# Design review: a minibinder for the Collinsella tanakaei head decoration protein

Target sequence: MAATRIDSVVGTHNYDGLVVGTEPAPLTSTIKVAANKTLKRGTVVCAAAAGGDCDAVAAALTNEVVYILAEDVKTGAAAQTAEAYKTGCFARNKLITDGTYQLAAADIEYLRKSGIQTEDVF

Starting binder: SSSPRLIRKIRRNIDFIIRRFRREGRISRDIEDLIIYLFKLIKKLSPRDARRYRRIVEELIREMARRQ

Folding the sequences together gives this model.
Amino acid sequence: MAATRIDSVVGTHNYDGLVVGTEPAPLTSTIKVAANKTLKRGTVVCAAAAGGDCDAVAAALTNEVVYILAEDVKTGAAAQTAEAYKTGCFARNKLITDGTYQLAAADIEYLRKSGIQTEDVF
Amino acid sequence: SSSPRLIRKIRRNIDFIIRRFRREGRISRDIEDLIIYLFKLIKKLSPRDARRYRRIVEELIREMARRQ
Repeated sequence: MAATRIDSVVGTHNYDGLVVGTEPAPLTSTIKVAANKTLKRGTVVCAAAAGGDCDAVAAALTNEVVYILAEDVKTGAAAQTAEAYKTGCFARNKLITDGTYQLAAADIEYLRKSGIQTEDVF
Repeated sequence: SSSPRLIRKIRRNIDFIIRRFRREGRISRDIEDLIIYLFKLIKKLSPRDARRYRRIVEELIREMARRQ
């Protein structure tokens, strides 16, 4: 067999630097994304309860279930399913929120307690 | 000469990739991302250790590609 080039096997997607560790392991769940949204992979999404319609975080997290969107999603008039990380280790500077909201230190701790570790630098 | 902590992190990442590939049967996006991250960690090793771990990871990639 001819030698397999690394770039022909790895990098079949655009690398975005989002996943930066295995502790916690990057594990996904199927979630619902609210109607009439266009959200990118790496968006921090939340819902009032498990199984609820998720939308991008736009305010301080207090009691919501939270995920990191694992794929780009565009919803129509109804909520649609998408894959999202329930756990993992992610680059903090690659996380996306709604509008101009920026994750506060309390939000970072909320994510950590939920199994979502974030890292500033490598 | 390389940090033991960095080497452990590299080994844990390699072990995770192997386990995830065995379960999934293919090189998923997460595996691709973790391989790229793994090469970034390897760059921080001494030149000798970097050559060793680069060869290990490259052989792993070839084996996964063959079995996919």

The binder has 68 residues in three helices. Helix 2 follows the head decoration protein's N-terminal region, from helical Ile6 and Val10 through a long loop carrying Tyr15 and Val20, and also reaches target Arg41 and Tyr85. Helix 1 meets target Thr22 through Pro26, while helix 3 lies against target Ile6 and Val9.

All structures and outcomes here are computed, not measured. Each variant is built on the incumbent, the best design so far, and substitutions always refer to the binder.

## Arg12Lys, Arg29Tyr, Asp33Ser and Leu34Met

Binder Arg12, Arg29 and Asp33 form salt bridges with target Glu23, Asp16 and Arg41, respectively, and binder Leu34 rests against target Val19, Gly21 and Thr22. The predicted verdict is a greatly impaired binder. No reliable pose emerges to explain why, and the starting design stays.

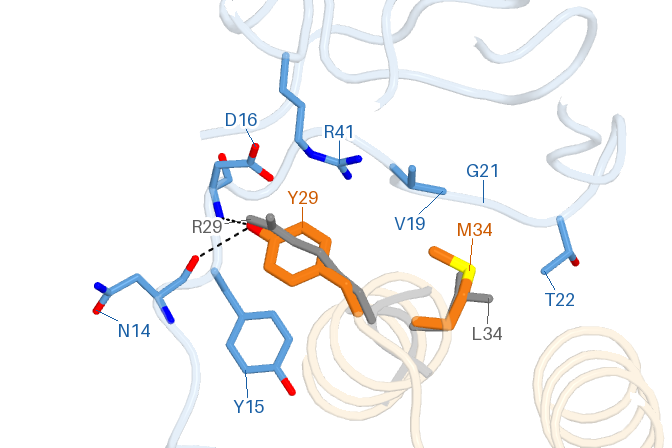
Arg29Tyr and Leu34Met, old side chains gray and new ones orange, with target Asp16, Val19, Thr22 and Arg41 in blue. Each close-up shows one of several predicted models, with close polar atoms joined by dashes; only those that persist from model to model count as bonds in the text.

## Tyr37Trp and Lys40Ile

On helix 2, Tyr37 touches target Val20 and hydrogen-bonds to its backbone, while binder Lys40 lies against target Tyr15. In the prediction, this variant seems to bind far more strongly, and it becomes the incumbent.

Trp37 keeps the hydrogen bond, and its larger ring also reaches target Val121. Ile40 still meets target Tyr15, offering the ring an uncharged, branched surface. Better hydrophobic packing probably explains the gain, though neither substitution can be credited alone.

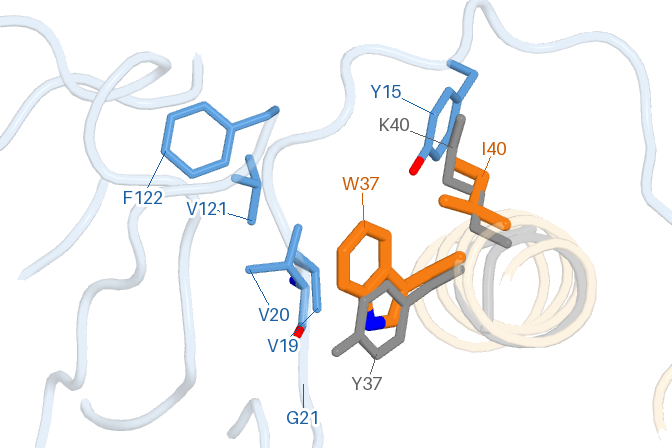
Tyr37Trp and Lys40Ile with target Tyr15, Val20 and Val121.

## Glu32Gln, Trp37Tyr, Ile40Lys and Ala65Glu

Binder Glu32 contacts target Val10 and His13, Trp37 and Ile40 pack as just described, and binder Ala65 grazes target Val9. Binding-wise, the variant is predicted to be greatly impaired. Gln32 hydrogen-bonds to target His13 and Glu65 pairs with target Arg5, but these gains apparently cannot offset the reversions at 37 and 40.

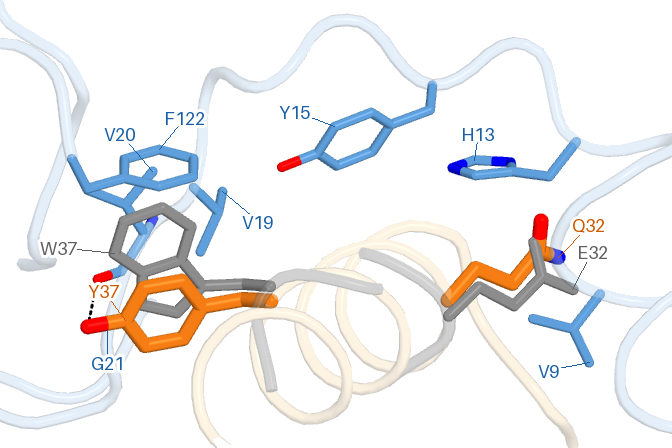
Trp37Tyr and Glu32Gln with target His13, Tyr15 and Val20.

## Asp33Leu, Leu34Met, Arg54His and Ala65Ile

Binder Asp33 and Leu34 sit against the target's long loop. On helix 3, Arg54 has no lasting partner and Ala65 skims target Val9. This is probably a much worse binder, by prediction. Its placement is uncertain, but leucine at 33 could not keep the salt bridge to target Arg41.

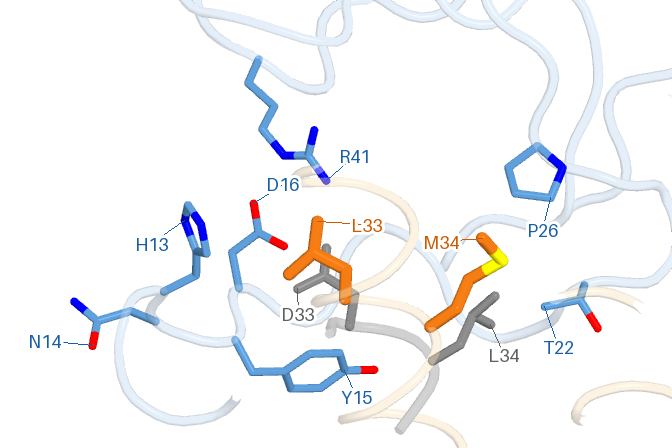
Asp33Leu and Leu34Met with target Tyr15, Thr22 and Arg41.

## Asn13His, Phe16Met, Leu34Ile and Phe39Leu

Binder Phe16 covers target Thr22, Ala25 and Pro26, and binder Leu34 shares that threonine. Binder Asn13 and Phe39 only brush the target. The computed classification is strongly affinity-reducing. No dependable pose results; since positions 16, 34 and 39 stay hydrophobic, shape may matter.

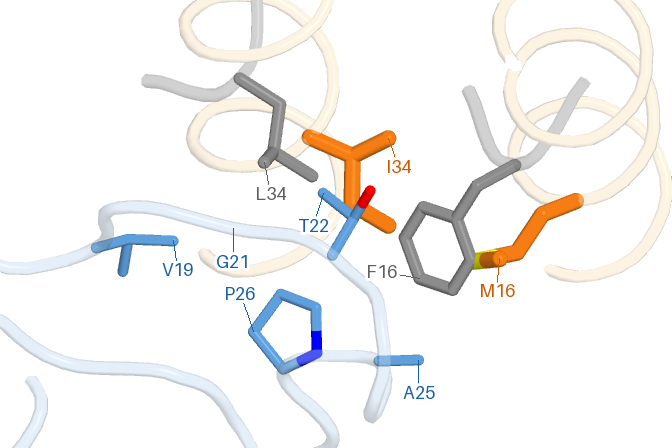
Leu34Ile and Phe16Met with target Val19, Thr22 and Pro26.

## Glu32Leu, Trp37Tyr, Ile40Lys and Arg48Glu

Binder Glu32 meets target Val10 and His13, Trp37 and Ile40 cover target Val20, Val121 and Tyr15, and binder Arg48 has no stable contact. The modelled verdict is a greatly impaired binder. Leu32 touches target Val9 and His13, while Tyr37 misses target Val121. The repeated double reversion is the likeliest cause.

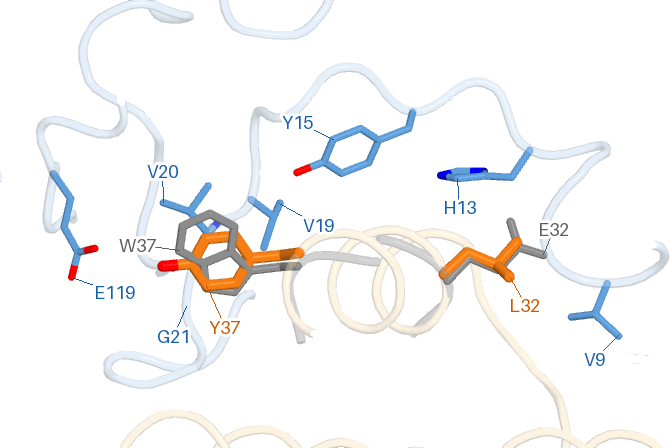
Trp37Tyr and Glu32Leu with target Val9, His13 and Val20.

## Phe16Tyr and Trp37Tyr

Binder Phe16 sits by target Pro26, and binder Trp37 spans target Val20 and Val121. The variant seems, as modelled, to bind less strongly than the incumbent. Tyr16 keeps the same partners, but the target Val121 contact disappears, as does binder Arg20's hydrogen bond to the target Pro26 backbone. New bonds from binder Lys9 to target Val20 and Glu119 apparently do not compensate.

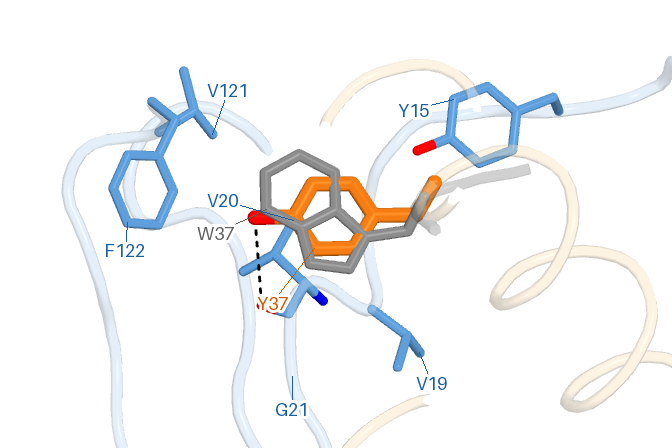
Trp37Tyr with target Val20 and Val121.

## Arg29Val and Phe39Met

Binder Arg29 bonds to target Asp16 and the target Asn14 backbone, despite lying near the like-charged target Arg41. Binder Phe39 grazes target Ile6. Predicted binding is greatly impaired, with no trustworthy pose. Valine's short side chain and modest helix preference may contribute.

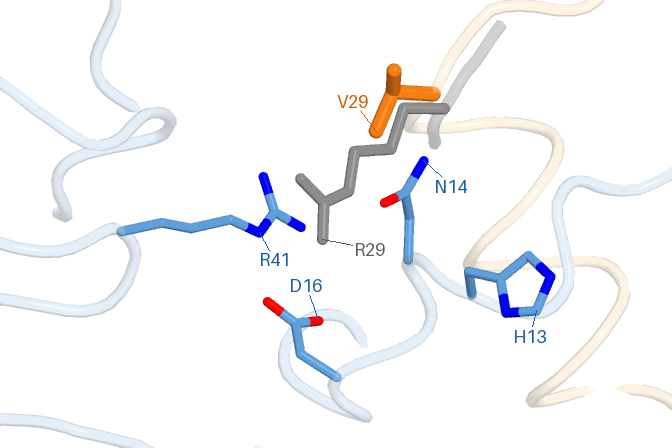
Arg29Val with target Asn14, Asp16 and Arg41.

## Arg20Leu and Glu58Asn

Arg20, on helix 1, hydrogen-bonds to the target Pro26 backbone; Glu58, on helix 3, has no consistent partner. The prediction points to a much worse binder. Neither new residue engages the target, suggesting that the lost hydrogen bond matters.

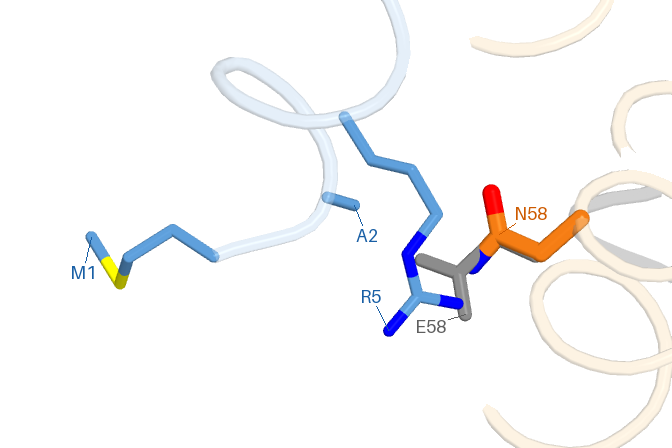
Glu58Asn with target Met1, Ala2 and Arg5.

## Asp33Trp and Ile40Trp

Both original residues touch target Tyr15, and Asp33 also pairs with target Arg41. The change is classed as strongly reducing predicted affinity. No clear pose forms; the bulky rings may crowd the tyrosine, and tryptophan cannot supply the salt bridge.

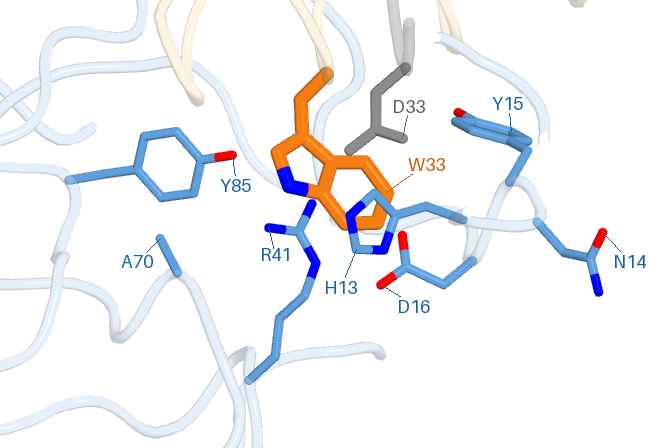
Asp33Trp with target Tyr15, Arg41 and Tyr85.

## Phe16Asn and Arg29Glu

Binder Phe16 covers target Thr22, Ala25 and Pro26, while binder Arg29 holds target Asn14 and Asp16. The computed verdict is an impaired binder. Asn16 hydrogen-bonds to target Thr22 and Glu23 but leaves the alanine and proline, and Glu29 merely brushes target His13. The new bonds seem worth less than the contacts surrendered.

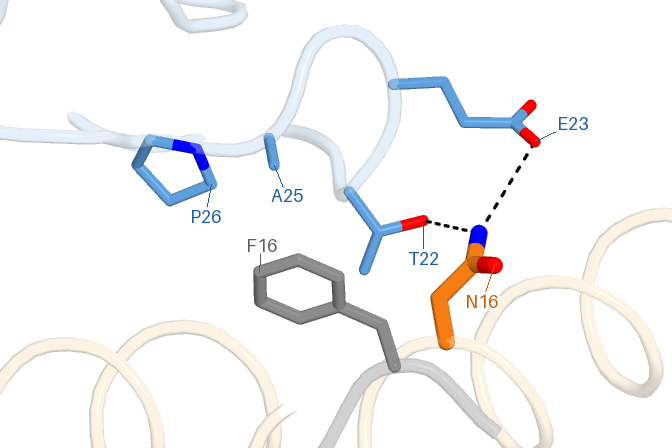
Phe16Asn with target Thr22, Glu23, Ala25 and Pro26.

## Phe16Tyr and Arg20Leu

Both original helix 1 residues contact target Pro26. By prediction, the variant seems to bind far less strongly than the incumbent. Tyr16 preserves the ring's contacts, but Leu20 loses the backbone bond and binder Leu34 slips off target Val19. A second large loss with Arg20Leu strengthens the case for arginine.

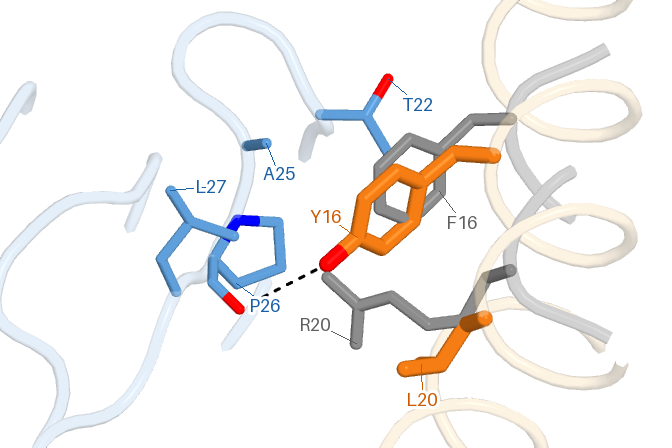
Phe16Tyr and Arg20Leu with target Thr22, Ala25 and Pro26.

## Arg29Ile and Glu32Ala

Binder Arg29 bonds to target Asn14 and Asp16, and binder Glu32 leans on target Val10 and His13. Binding-wise, the prediction is about unchanged, so the incumbent stays.

Ile29 nestles against target Asn14, Tyr15 and Arg41, while Ala32 makes only glancing contact. Binder Asp33 trades its packing against target Tyr15 for backbone hydrogen bonds to target Asp16 and Gly17. The salt bridge from position 29 thus appears replaceable, perhaps because new contacts and less repulsion from target Arg41 compensate.

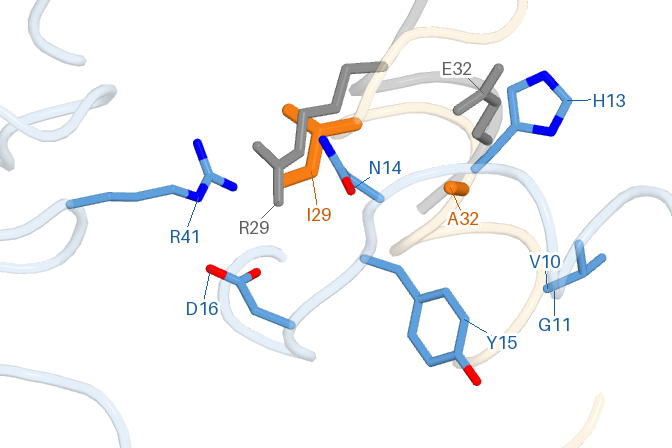
Arg29Ile and Glu32Ala with target His13, Asn14, Tyr15 and Arg41.

## Leu34Ala and Ile40Asn

Binder Leu34 covers target Val19, Gly21 and Thr22, and binder Ile40 meets target Tyr15. This is expected to be a much worse binder. Ala34 scarcely reaches target Thr22, and Asn40 only skims target Tyr15. Lost hydrophobic packing is the likely cause, despite added contacts from binder Asp30 and Trp37.

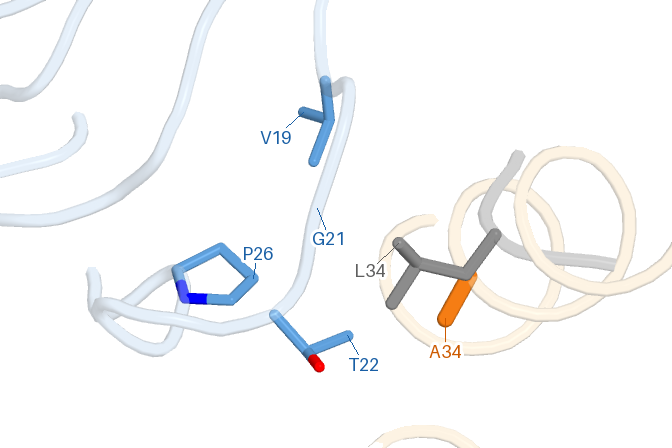
Leu34Ala with target Val19, Gly21 and Thr22.

## Asn13Leu, Arg29Ser, Ile36Tyr and Trp37Leu

Binder Asn13 grazes target Thr22, while binder Arg29, Ile36 and Trp37 engage target Asp16, Tyr15 and Val20, respectively. The modelled classification is strongly affinity-reducing. Without a settled pose the cause is unclear, although leucine cannot make tryptophan's hydrogen bond.

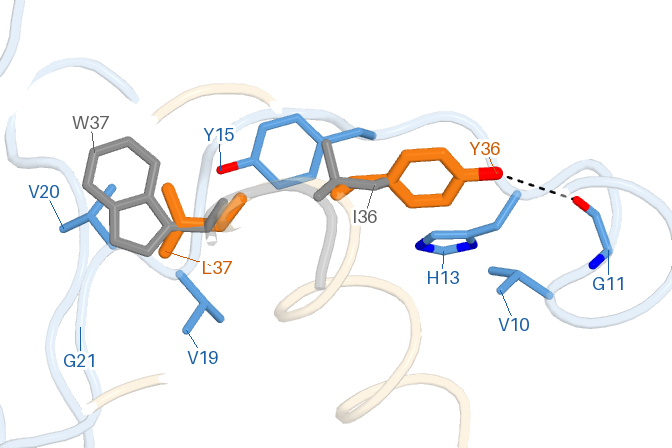
Trp37Leu and Ile36Tyr with target Tyr15, Val19 and Val20.

## Arg29Pro and Asp33Ser

The original residues form salt bridges with target Asp16 and Arg41, respectively. The predicted verdict is a greatly impaired binder. It cannot be placed reliably, plausibly because both charges are gone; proline may also disturb the start of helix 2.

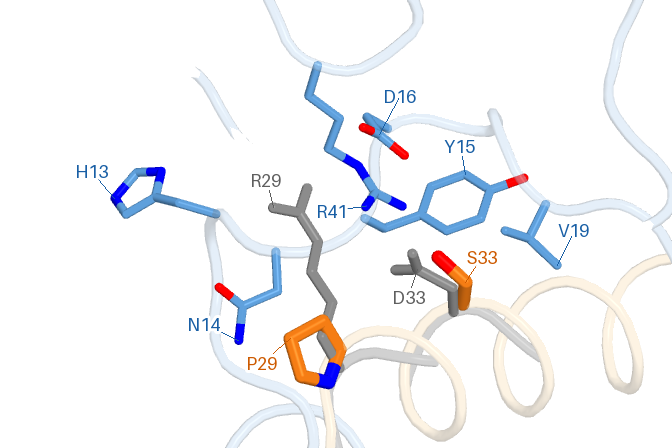
Asp33Ser and Arg29Pro with target Tyr15, Asp16 and Arg41.

## Phe16Leu, Asp33Gln, Glu58Gln and Arg62Ile

Binder Phe16 rests by target Pro26, and binder Asp33 pairs with target Arg41. Glu58 and Arg62, on helix 3, lack lasting contacts. As computed, the variant seems to bind far less strongly. Its pose is unresolved, as with every other replacement of Asp33, which implicates that residue without isolating it.

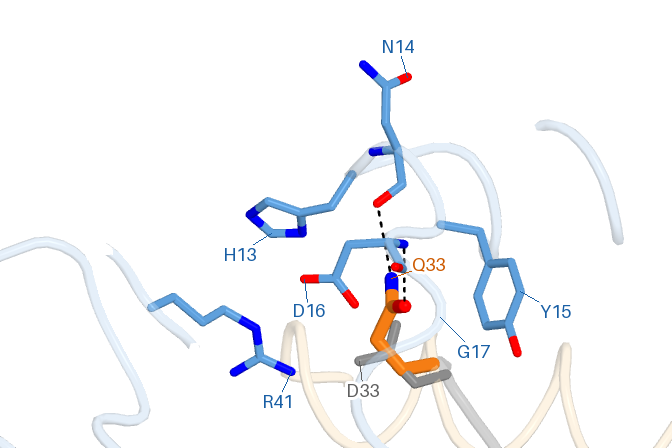
Asp33Gln with target Tyr15, Asp16 and Arg41.

## Arg12His, Ile27Val, Glu32Tyr and Arg54Asn

Binder Arg12 pairs with target Glu23, and Ile27, in a binder loop, grazes target Val9. Binder Glu32 touches target Val10 and His13, while binder Arg54 has no regular partner. Predicted binding is improved, and this variant becomes the incumbent.

His12 hydrogen-bonds to target Thr22 and still touches the neighboring glutamate. Val27 meets target Val10, and Asn54 brushes target Met1. Tyr32 bonds to the target His13 backbone and, along with binder Ile35, packs against target Ile6. Fuller coverage of the target's hydrophobic N-terminal helix may explain the gain, but the credit belongs to the set.

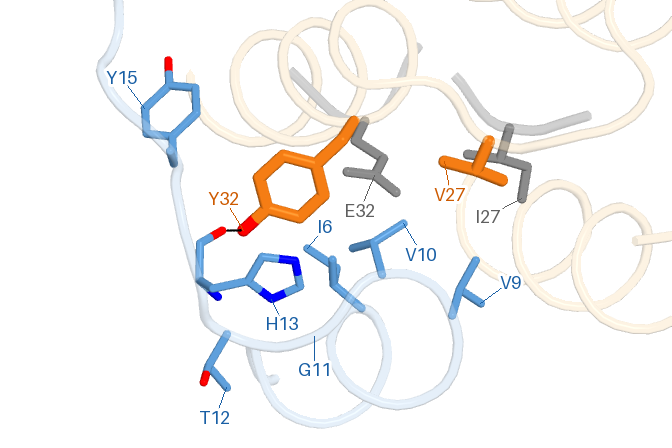
Glu32Tyr and Ile27Val with target Ile6, Val10 and His13.

## Asn13Leu, Phe16His, Arg29Trp and Trp37Val

Binder Asn13 and Phe16 lie by target Thr22, binder Arg29 pairs with target Asp16, and binder Trp37 spans target Val20 and Val121. The prediction suggests a much worse binder than the new incumbent. No credible pose is available, but valine lacks both the reach and the hydrogen-bond donor of Trp37.

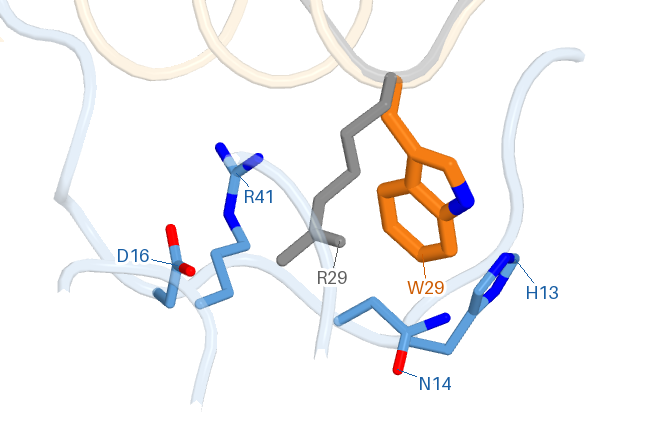
Arg29Trp, laid onto the incumbent's pose, with target His13, Asn14, Asp16 and Arg41.

## The resulting design and what the target favors

Best design: SSSPRLIRKIRHNIDFIIRRFRREGRVSRDIYDLIIWLFILIKKLSPRDARRYNRIVEELIREMARRQ

It carries Arg12His, Ile27Val, Glu32Tyr, Tyr37Trp, Lys40Ile and Arg54Asn. Its interface is confidently modelled, and it is predicted to bind far better than the starting design.

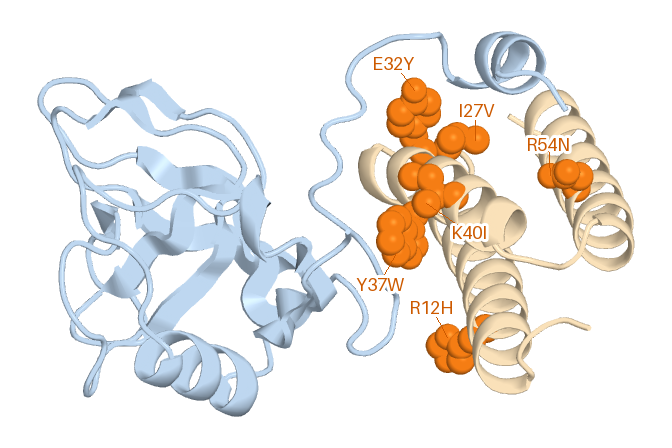
The final complex, target pale blue and binder pale orange, with side chains that differ from the start as orange spheres.

The predictions favor a helix 2 that fits hydrophobic side chains against the target's long loop: leucine at 34 for target Val19, Gly21 and Thr22, tryptophan at 37 for target Val20 and Val121, and isoleucines at 36 and 40 for target Tyr15. Polar anchors appear to complement them, with binder Asp33 facing target Arg41 and binder Arg20 reaching the target Pro26 backbone.

Around this core, the favored binder keeps Phe16 over target Ala25 and Pro26, sets Val27 and Tyr32 against the target's N-terminal helix, and offers His12 to target Thr22. Position 29 accepts arginine, or isoleucine when accompanied by Ala32.

Every variant changes several residues, so these preferences are inferences. The predictions argue against removing the charge at 33, shrinking or reshaping Leu34, replacing Trp37 with anything smaller, putting leucine at 20, or making position 40 polar or very bulky. Added polar contacts at the edges are not expected to repay lost packing at the center.